Fitting a minibinder to a Vibrio Hpt domain

The surface that this binder covers is formed mainly by helices of an Hpt domain-containing protein from Vibrio, and it mixes nonpolar side chains with polar and charged ones. The binder is a helical miniprotein of 63 residues.

Target sequence: MINVIELELYEPLLDEKVLKRLIKDTDIETVELAIDSYLKESMTRLERIHLAFGNNDIDTLELELHTLGNIALTFGNKRLARIVMDTENCLRIENNLEAQKRLRALPSVAQKSFNTLIQMRCNNFI

Starting binder sequence: MKTKKEREEQEDKDSEVLWAVFQAKKDGDKETERKLIEDFLANSDAVLEEQKKDMEEVLKDLQ

The two are predicted to dock like this:
């Protein structure tokens, strides 16, 4: 992690209370399927973010960052949600330096967030 | 000790390697993923021990 994204670090990688509520409102089998779909969708959106970043396609970046932030919150990946939403805001106010710093950190935050979610599913899904 | 420019260039390189690791994982290309992680660990001035620790764990899972 780069020191300039310290506020995002206060968010947990995974908020288990979000997942427990989802299971309570539906069932464990439904949530497991939803997690698989979330992971596939999020990986595709991150690929689009990376391509849009390389192409300087700001409109696509804002759209994909916004969408990824919403679905990450839904599954409790709060640190990922925070960094993509902060990145989107940086782009909206034309603070490209701060947006670029966050986009550089994004793949490691995403990988760790998804791995934490997968580990919880495998080890202790209550 | 690196200059400011050299640190920024290494950060850009490290970021692109991590994006490439992510892409290889998405594609199911475990050999490329392993090689990219090994390159990151060997050449990175990764500012964060957490990033190195995470990639070391991913590497173990690829074996």
């Amino acid at each position: 992690m780069i020191n300039v994204i310290e506020l995002e670090l206060y968010e947990p990688l995974l908020d288990e209370k979000v997942l427990k509520r989802l299971i309570k409102d539906t069932d464990i089998e439904t949530v497991e399927l939803a997690i698989d779909s979330y992971l596939k969708e999020s990986m595709t959106r991150l690929e689009r973010i990376h391509l849009a970043f390389g192409n300087n396609d700001i409109d696509t970046l804002e759209l994909e960052l916004h969408t990824l932030g919403n679905i990450a919150l839904t599954f409790g990946n709060k640190r990922l949600a925070r960094i993509v939403m902060d990145t989107e805001n940086c782009l909206r106010i034309e603070n490209n330096l701060e947006a670029q710093k966050r986009l550089r950190a994004l793949p490691s935050v995403a990988q760790k967030s998804f791995n934490t979610l997968i580990q919880m599913r495998c080890n202790n899904f209550i | 000790m690196k200059t400011k420019k050299e640190r920024e260039e290494q950060e850009d390189k490290d970021s692109e390697v991590l994006w490439a690791v992510f892409q290889a994982k998405k594609d199911g290309d475990k050999e490329t993923e392993r090689k990219l992680i090994e390159d990151f660990l060997a050449n990175s001035d990764a500012v964060l021990e957490e990033q190195k620790k995470d990639m070391e764990e991913v590497l173990k899972d690829l074996q």

All structures and outcomes here are computed predictions rather than measurements, so real binding may differ. Each trial edits the best design so far, called the reference, and is compared with it.

What happens when D12E and W19M are made together in the binder's first helix? The pair scores below the starting design and is dropped. One edit lengthens an acid and the other trades a broad aromatic ring for a flexible chain. Neither design can be placed reliably on the target, so contacts cannot explain the difference.

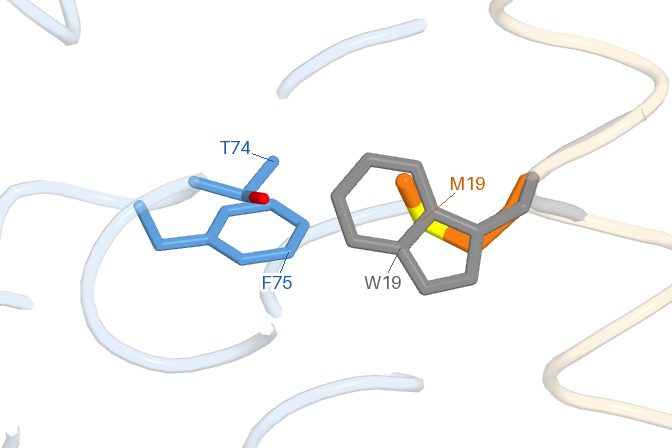
W19M near target T74 and F75, with the old binder laid onto the new pose; close-ups show the old side chain in gray, the new in orange and target residues in blue. The close-ups each come from a single predicted structure, whose polar contacts are dashed; some don't hold up in repeat predictions, and the text doesn't count them.

How does K25M, further along that helix, fare? It is strongly favored by the calculation and becomes the reference. The binder now has a well-defined position, with M25 against target M43 and Q111. Methionine keeps much of lysine's reach without its charge, which probably lets this part of the helix settle against the target's nonpolar M43.

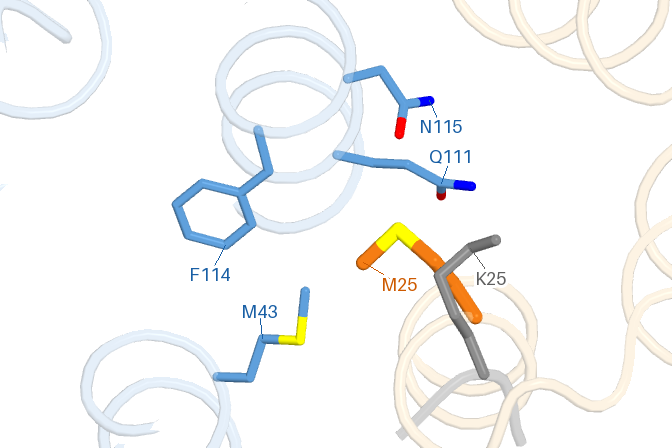
K25M with target M43, Q111, F114 and N115.

What about E33Y in the second helix, together with E57P in the third? This variant scores far below the reference. Binder E33 had a hydrogen bond to target Q111, and E57 a salt bridge to target K112; now the binder's placement is uncertain. Tyrosine is bulkier than glutamate and proline disrupts helices, so either could be responsible.

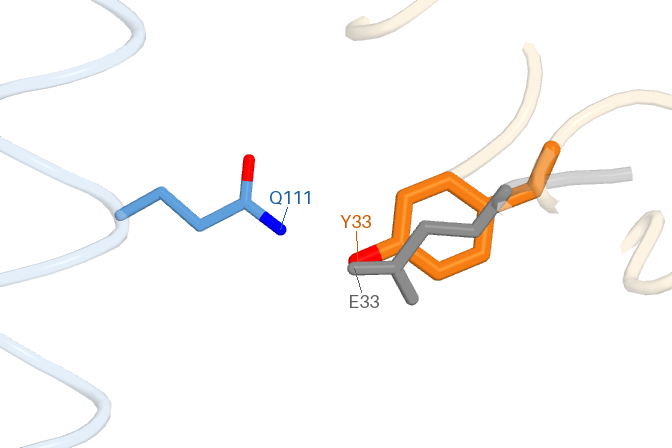
E33Y beside target Q111, with the variant laid onto the earlier design's pose.

Does F22Y in the first helix make a difference? It is expected to reduce affinity. Both rings contact target M43, L46, Q111 and F114, but the added hydroxyl may suit this largely nonpolar patch poorly. Elsewhere, binder K26 gains packing against target E47, while hydrogen bonds from binder S15 to the backbone of target R104 and from binder E16 to target H50 disappear.

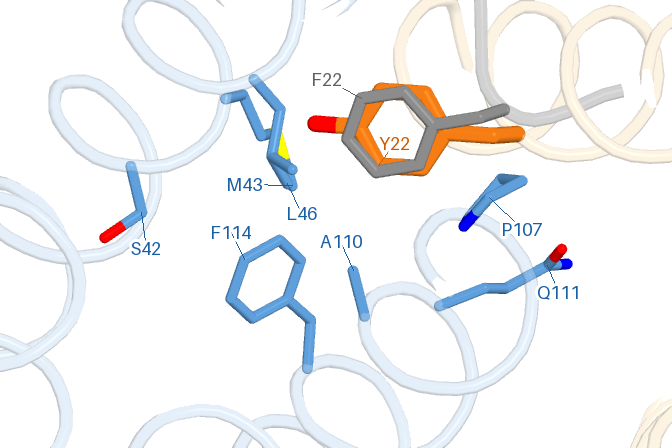
F22Y among target M43, L46, Q111 and F114.

What does M55L do in the third helix? It underperforms badly in silico. Binder M55 rests against target S108, whereas the leucine variant has no dependable placement. Both residues are nonpolar, so shape is the likely issue: branched leucine may not fit where slender methionine does.

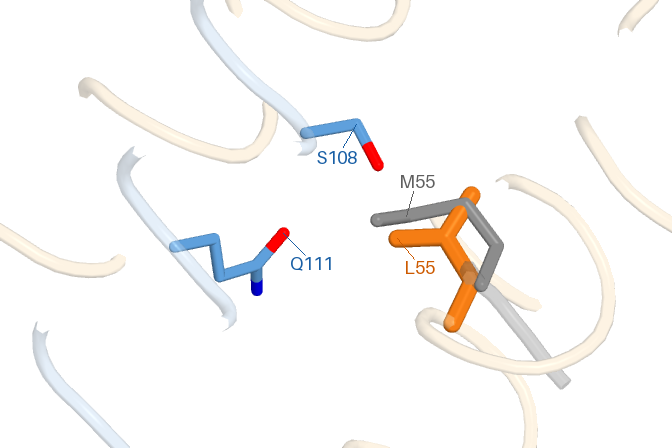
M55L with target S108 and Q111.

How do K26M and E33L fare as a pair? The calculation strongly disfavors them. In the reference, binder K26 lies against target M43 and forms a salt bridge with E47, while binder E33 hydrogen-bonds to target Q111. The nonpolar replacements can make neither polar interaction, which may be why the binder loses its defined position.

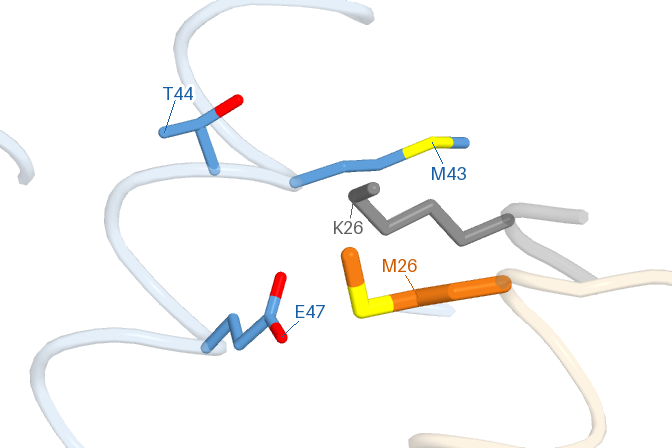
K26M with target M43, T44 and E47.

What follows from E16M in the first helix and E57W in the third? The result is inferior by the score. Binder M16 has no lasting contact where glutamate hydrogen-bonded to target H50. Binder W57 leans on target K112 and N115 but gives up the salt bridge to K112. The new packing, including that of binder K26 against target E47, apparently fails to repay the polar losses.

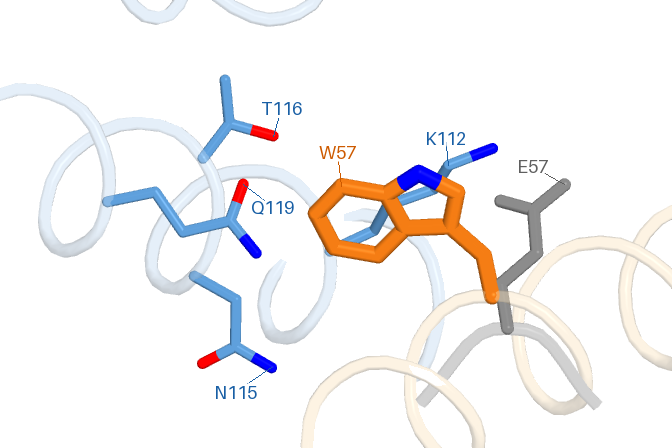
E57W with target K112, N115, T116 and Q119.

What if E33Y is combined with E50M in the third helix? The design falls far below the reference. Binder E33 had bonded to target Q111 and E50 had touched target L9, but no clear arrangement emerges for the variant. Tyrosine at 33 now appears in two poor results, which is suggestive, though neither isolates it.

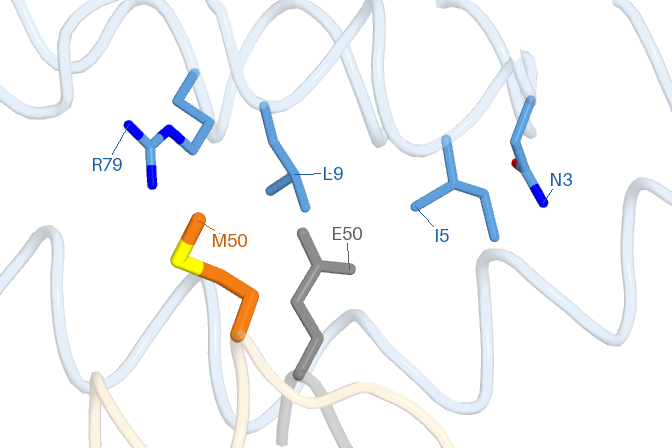
E50M with target N3, I5, L9 and R79.

How does the first helix respond to W19Q? A large drop in affinity is predicted. Binder W19 spreads across target L46, H50, L106 and P107, and with glutamine the binder cannot be placed with confidence. A smaller, polar side chain presumably cannot cover this mostly nonpolar surface.

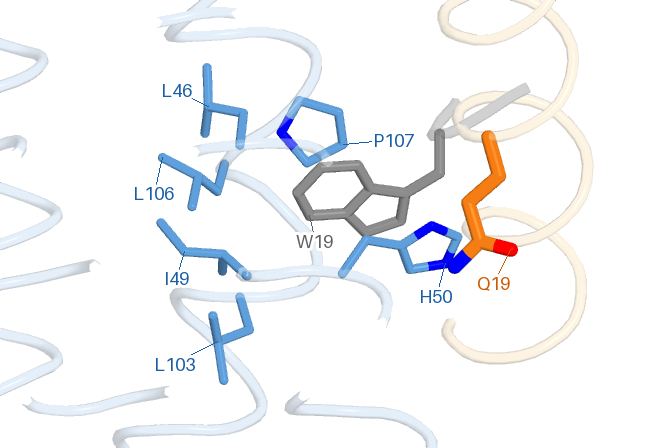
W19Q near target L46, H50, L106 and P107, with the variant laid onto the earlier design's pose.

And what of F22W? It is heavily disfavored. Tryptophan retains target M43 and L46 and reaches E47, but loses phenylalanine's contacts with Q111 and F114. Although binder E57 gains packing against target K112, the larger ring seems unable to sit where it would span both target helices.

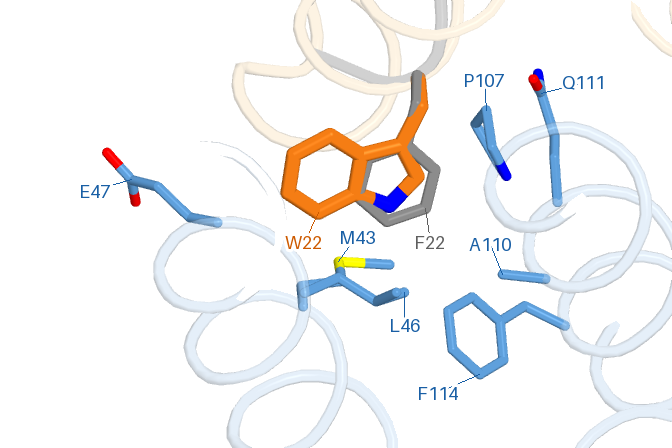
F22W with target M43, L46, E47, Q111 and F114.

What comes of K26R in the first helix with V58I in the third? Together they score far above the reference, and both are carried forward. Binder R26 keeps the contact with target M43 and the salt bridge to E47, and also lies against E47. Binder I58, larger than valine, touches target K112 as well as Q111, and binder E16 gains packing against target H50. Each edit appears to add contact while preserving the original chemistry.

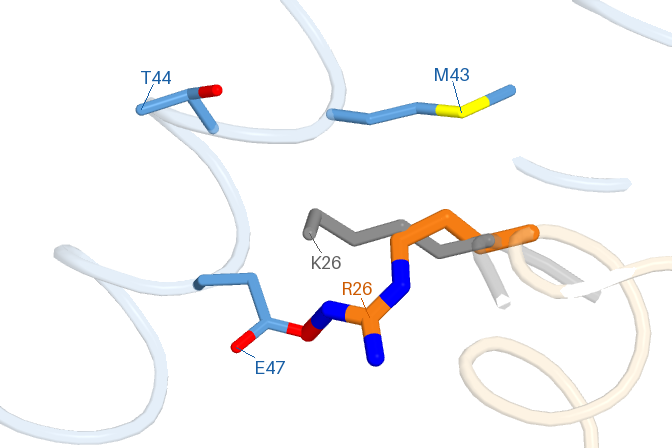
K26R with target M43, T44 and E47.

Where do D12Q and L18E, both in the first helix, lead? They are markedly inferior by the score. Binder D12 had a salt bridge to target R104, which neutral glutamine only grazes. Binder E18 still meets target P107, but puts a charge against a nonpolar ring that probably prefers leucine. Binder I58 gains target S108, yet binder E16 and Q51 lose target H50 and A105, respectively.

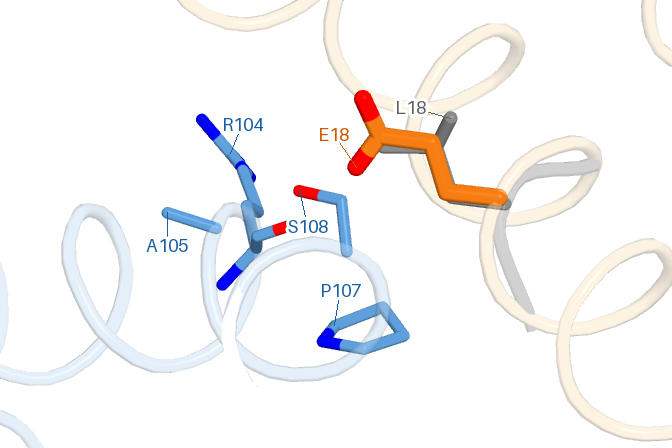
L18E with target R104, A105, P107 and S108.

What is the effect of R26K together with Q51E in the third helix? The score is essentially unchanged, and the reference stays. Lysine keeps target M43 and the salt bridge to E47 but loses the extra packing, while either residue at binder position 51 touches target A105. This hints that V58I supplied much of the earlier gain, although Q51E could be masking a cost.

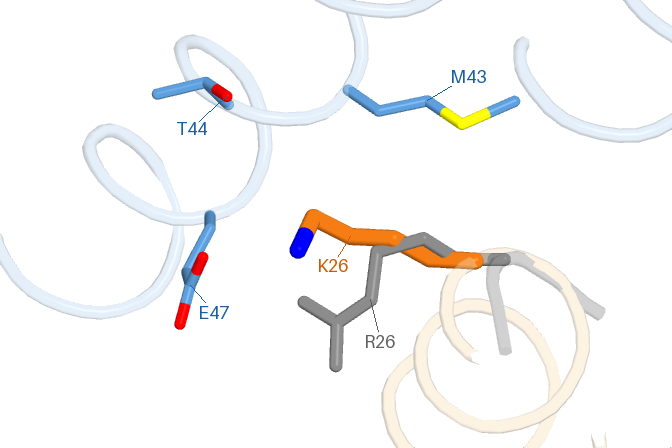
R26K with target M43, T44 and E47.

How does F22L fare alongside D54I in the third helix? The pair greatly underperforms in silico. Binder F22 had contacted target M43, L46, A110, Q111 and F114. Binder D54 had nestled against target S108 and K112, hydrogen-bonding to the former and forming a salt bridge with the latter. Losing either the ring or the acid could explain why the variant has no settled position.

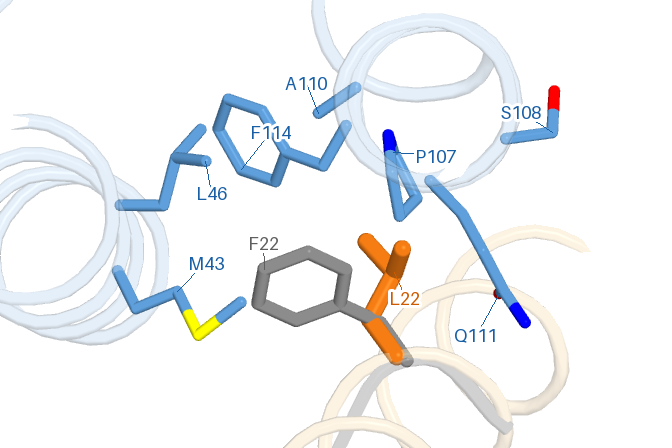
F22L near target M43, L46, A110, Q111 and F114, with the variant laid onto the earlier design's pose.

What do S15Q and L18M bring to the first helix? They are expected to reduce affinity sharply. The new residues still touch target R104 and P107, respectively, but their greater length may disturb their neighbors. Binder E11 loses its packing against target R104, and binder E16 loses both its packing and its hydrogen bond with target H50, which now bonds to binder W19.

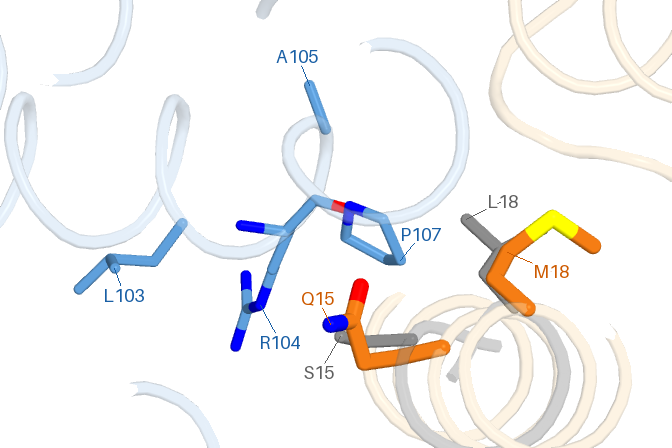
S15Q and L18M with target L103, R104, A105 and P107.

What happens with S15T and E33Q? This pair outperforms the reference in silico and replaces it. Threonine meets target R104 as serine did, and glutamine preserves the hydrogen bond to target Q111, so that bond evidently needs no charge. Binder L48, in a loop, gains contact with target R104, while binder M25 loses target M43. The contacts do not reveal which edit helps.

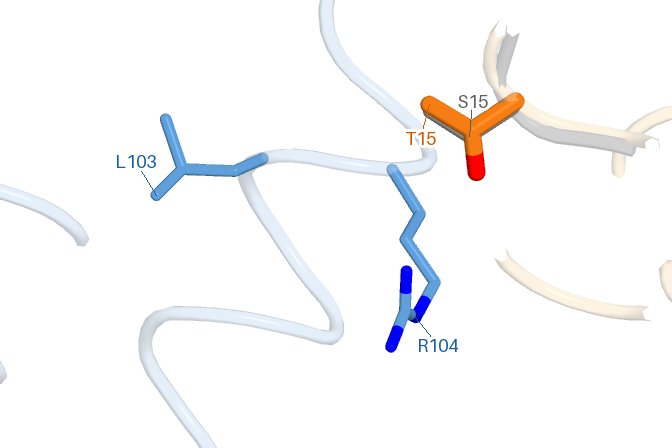
S15T with target L103 and R104.

The best design overall carries S15T, K25M, K26R, E33Q and V58I. It scores far above the start and has a confidently predicted interface.

Final binder sequence: MKTKKEREEQEDKDTEVLWAVFQAMRDGDKETQRKLIEDFLANSDAVLEEQKKDMEEILKDLQ

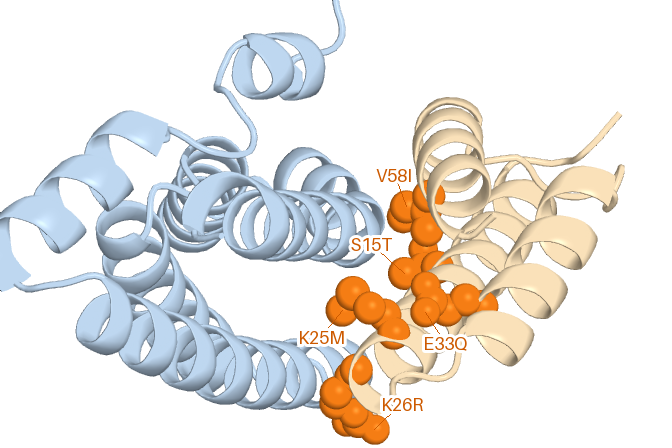
The whole final complex, with the target in pale blue, the binder in pale orange and side chains that differ from the start as orange spheres.

The predictions favor a nonpolar core on the binder's first helix: L18 against target P107, W19 across target L46, H50 and P107, and F22 between target M43, L46, Q111 and F114. Methionine at 25, beside target Q111, is the edit that gives a large predicted gain on its own. On the third helix, the favored residues are M55 against target S108 and I58 against target Q111 and K112.

Around that core, the calculation prefers matched polar partners: binder acids at 11 and 12 for target R104, acids at 54 and 57 for target K112, and arginine or lysine at 26 for target E47. It also favors glutamate at 16 for target H50, glutamine or glutamate at 33 for target Q111, and a small residue at 15. These preferences are less certain, since they rest on paired edits or on contacts alone. The predictions argue against enlarging the ring at 22, putting glutamine at 19 or leucine at 55, and trading the surrounding salt bridges and hydrogen bonds for nonpolar bulk.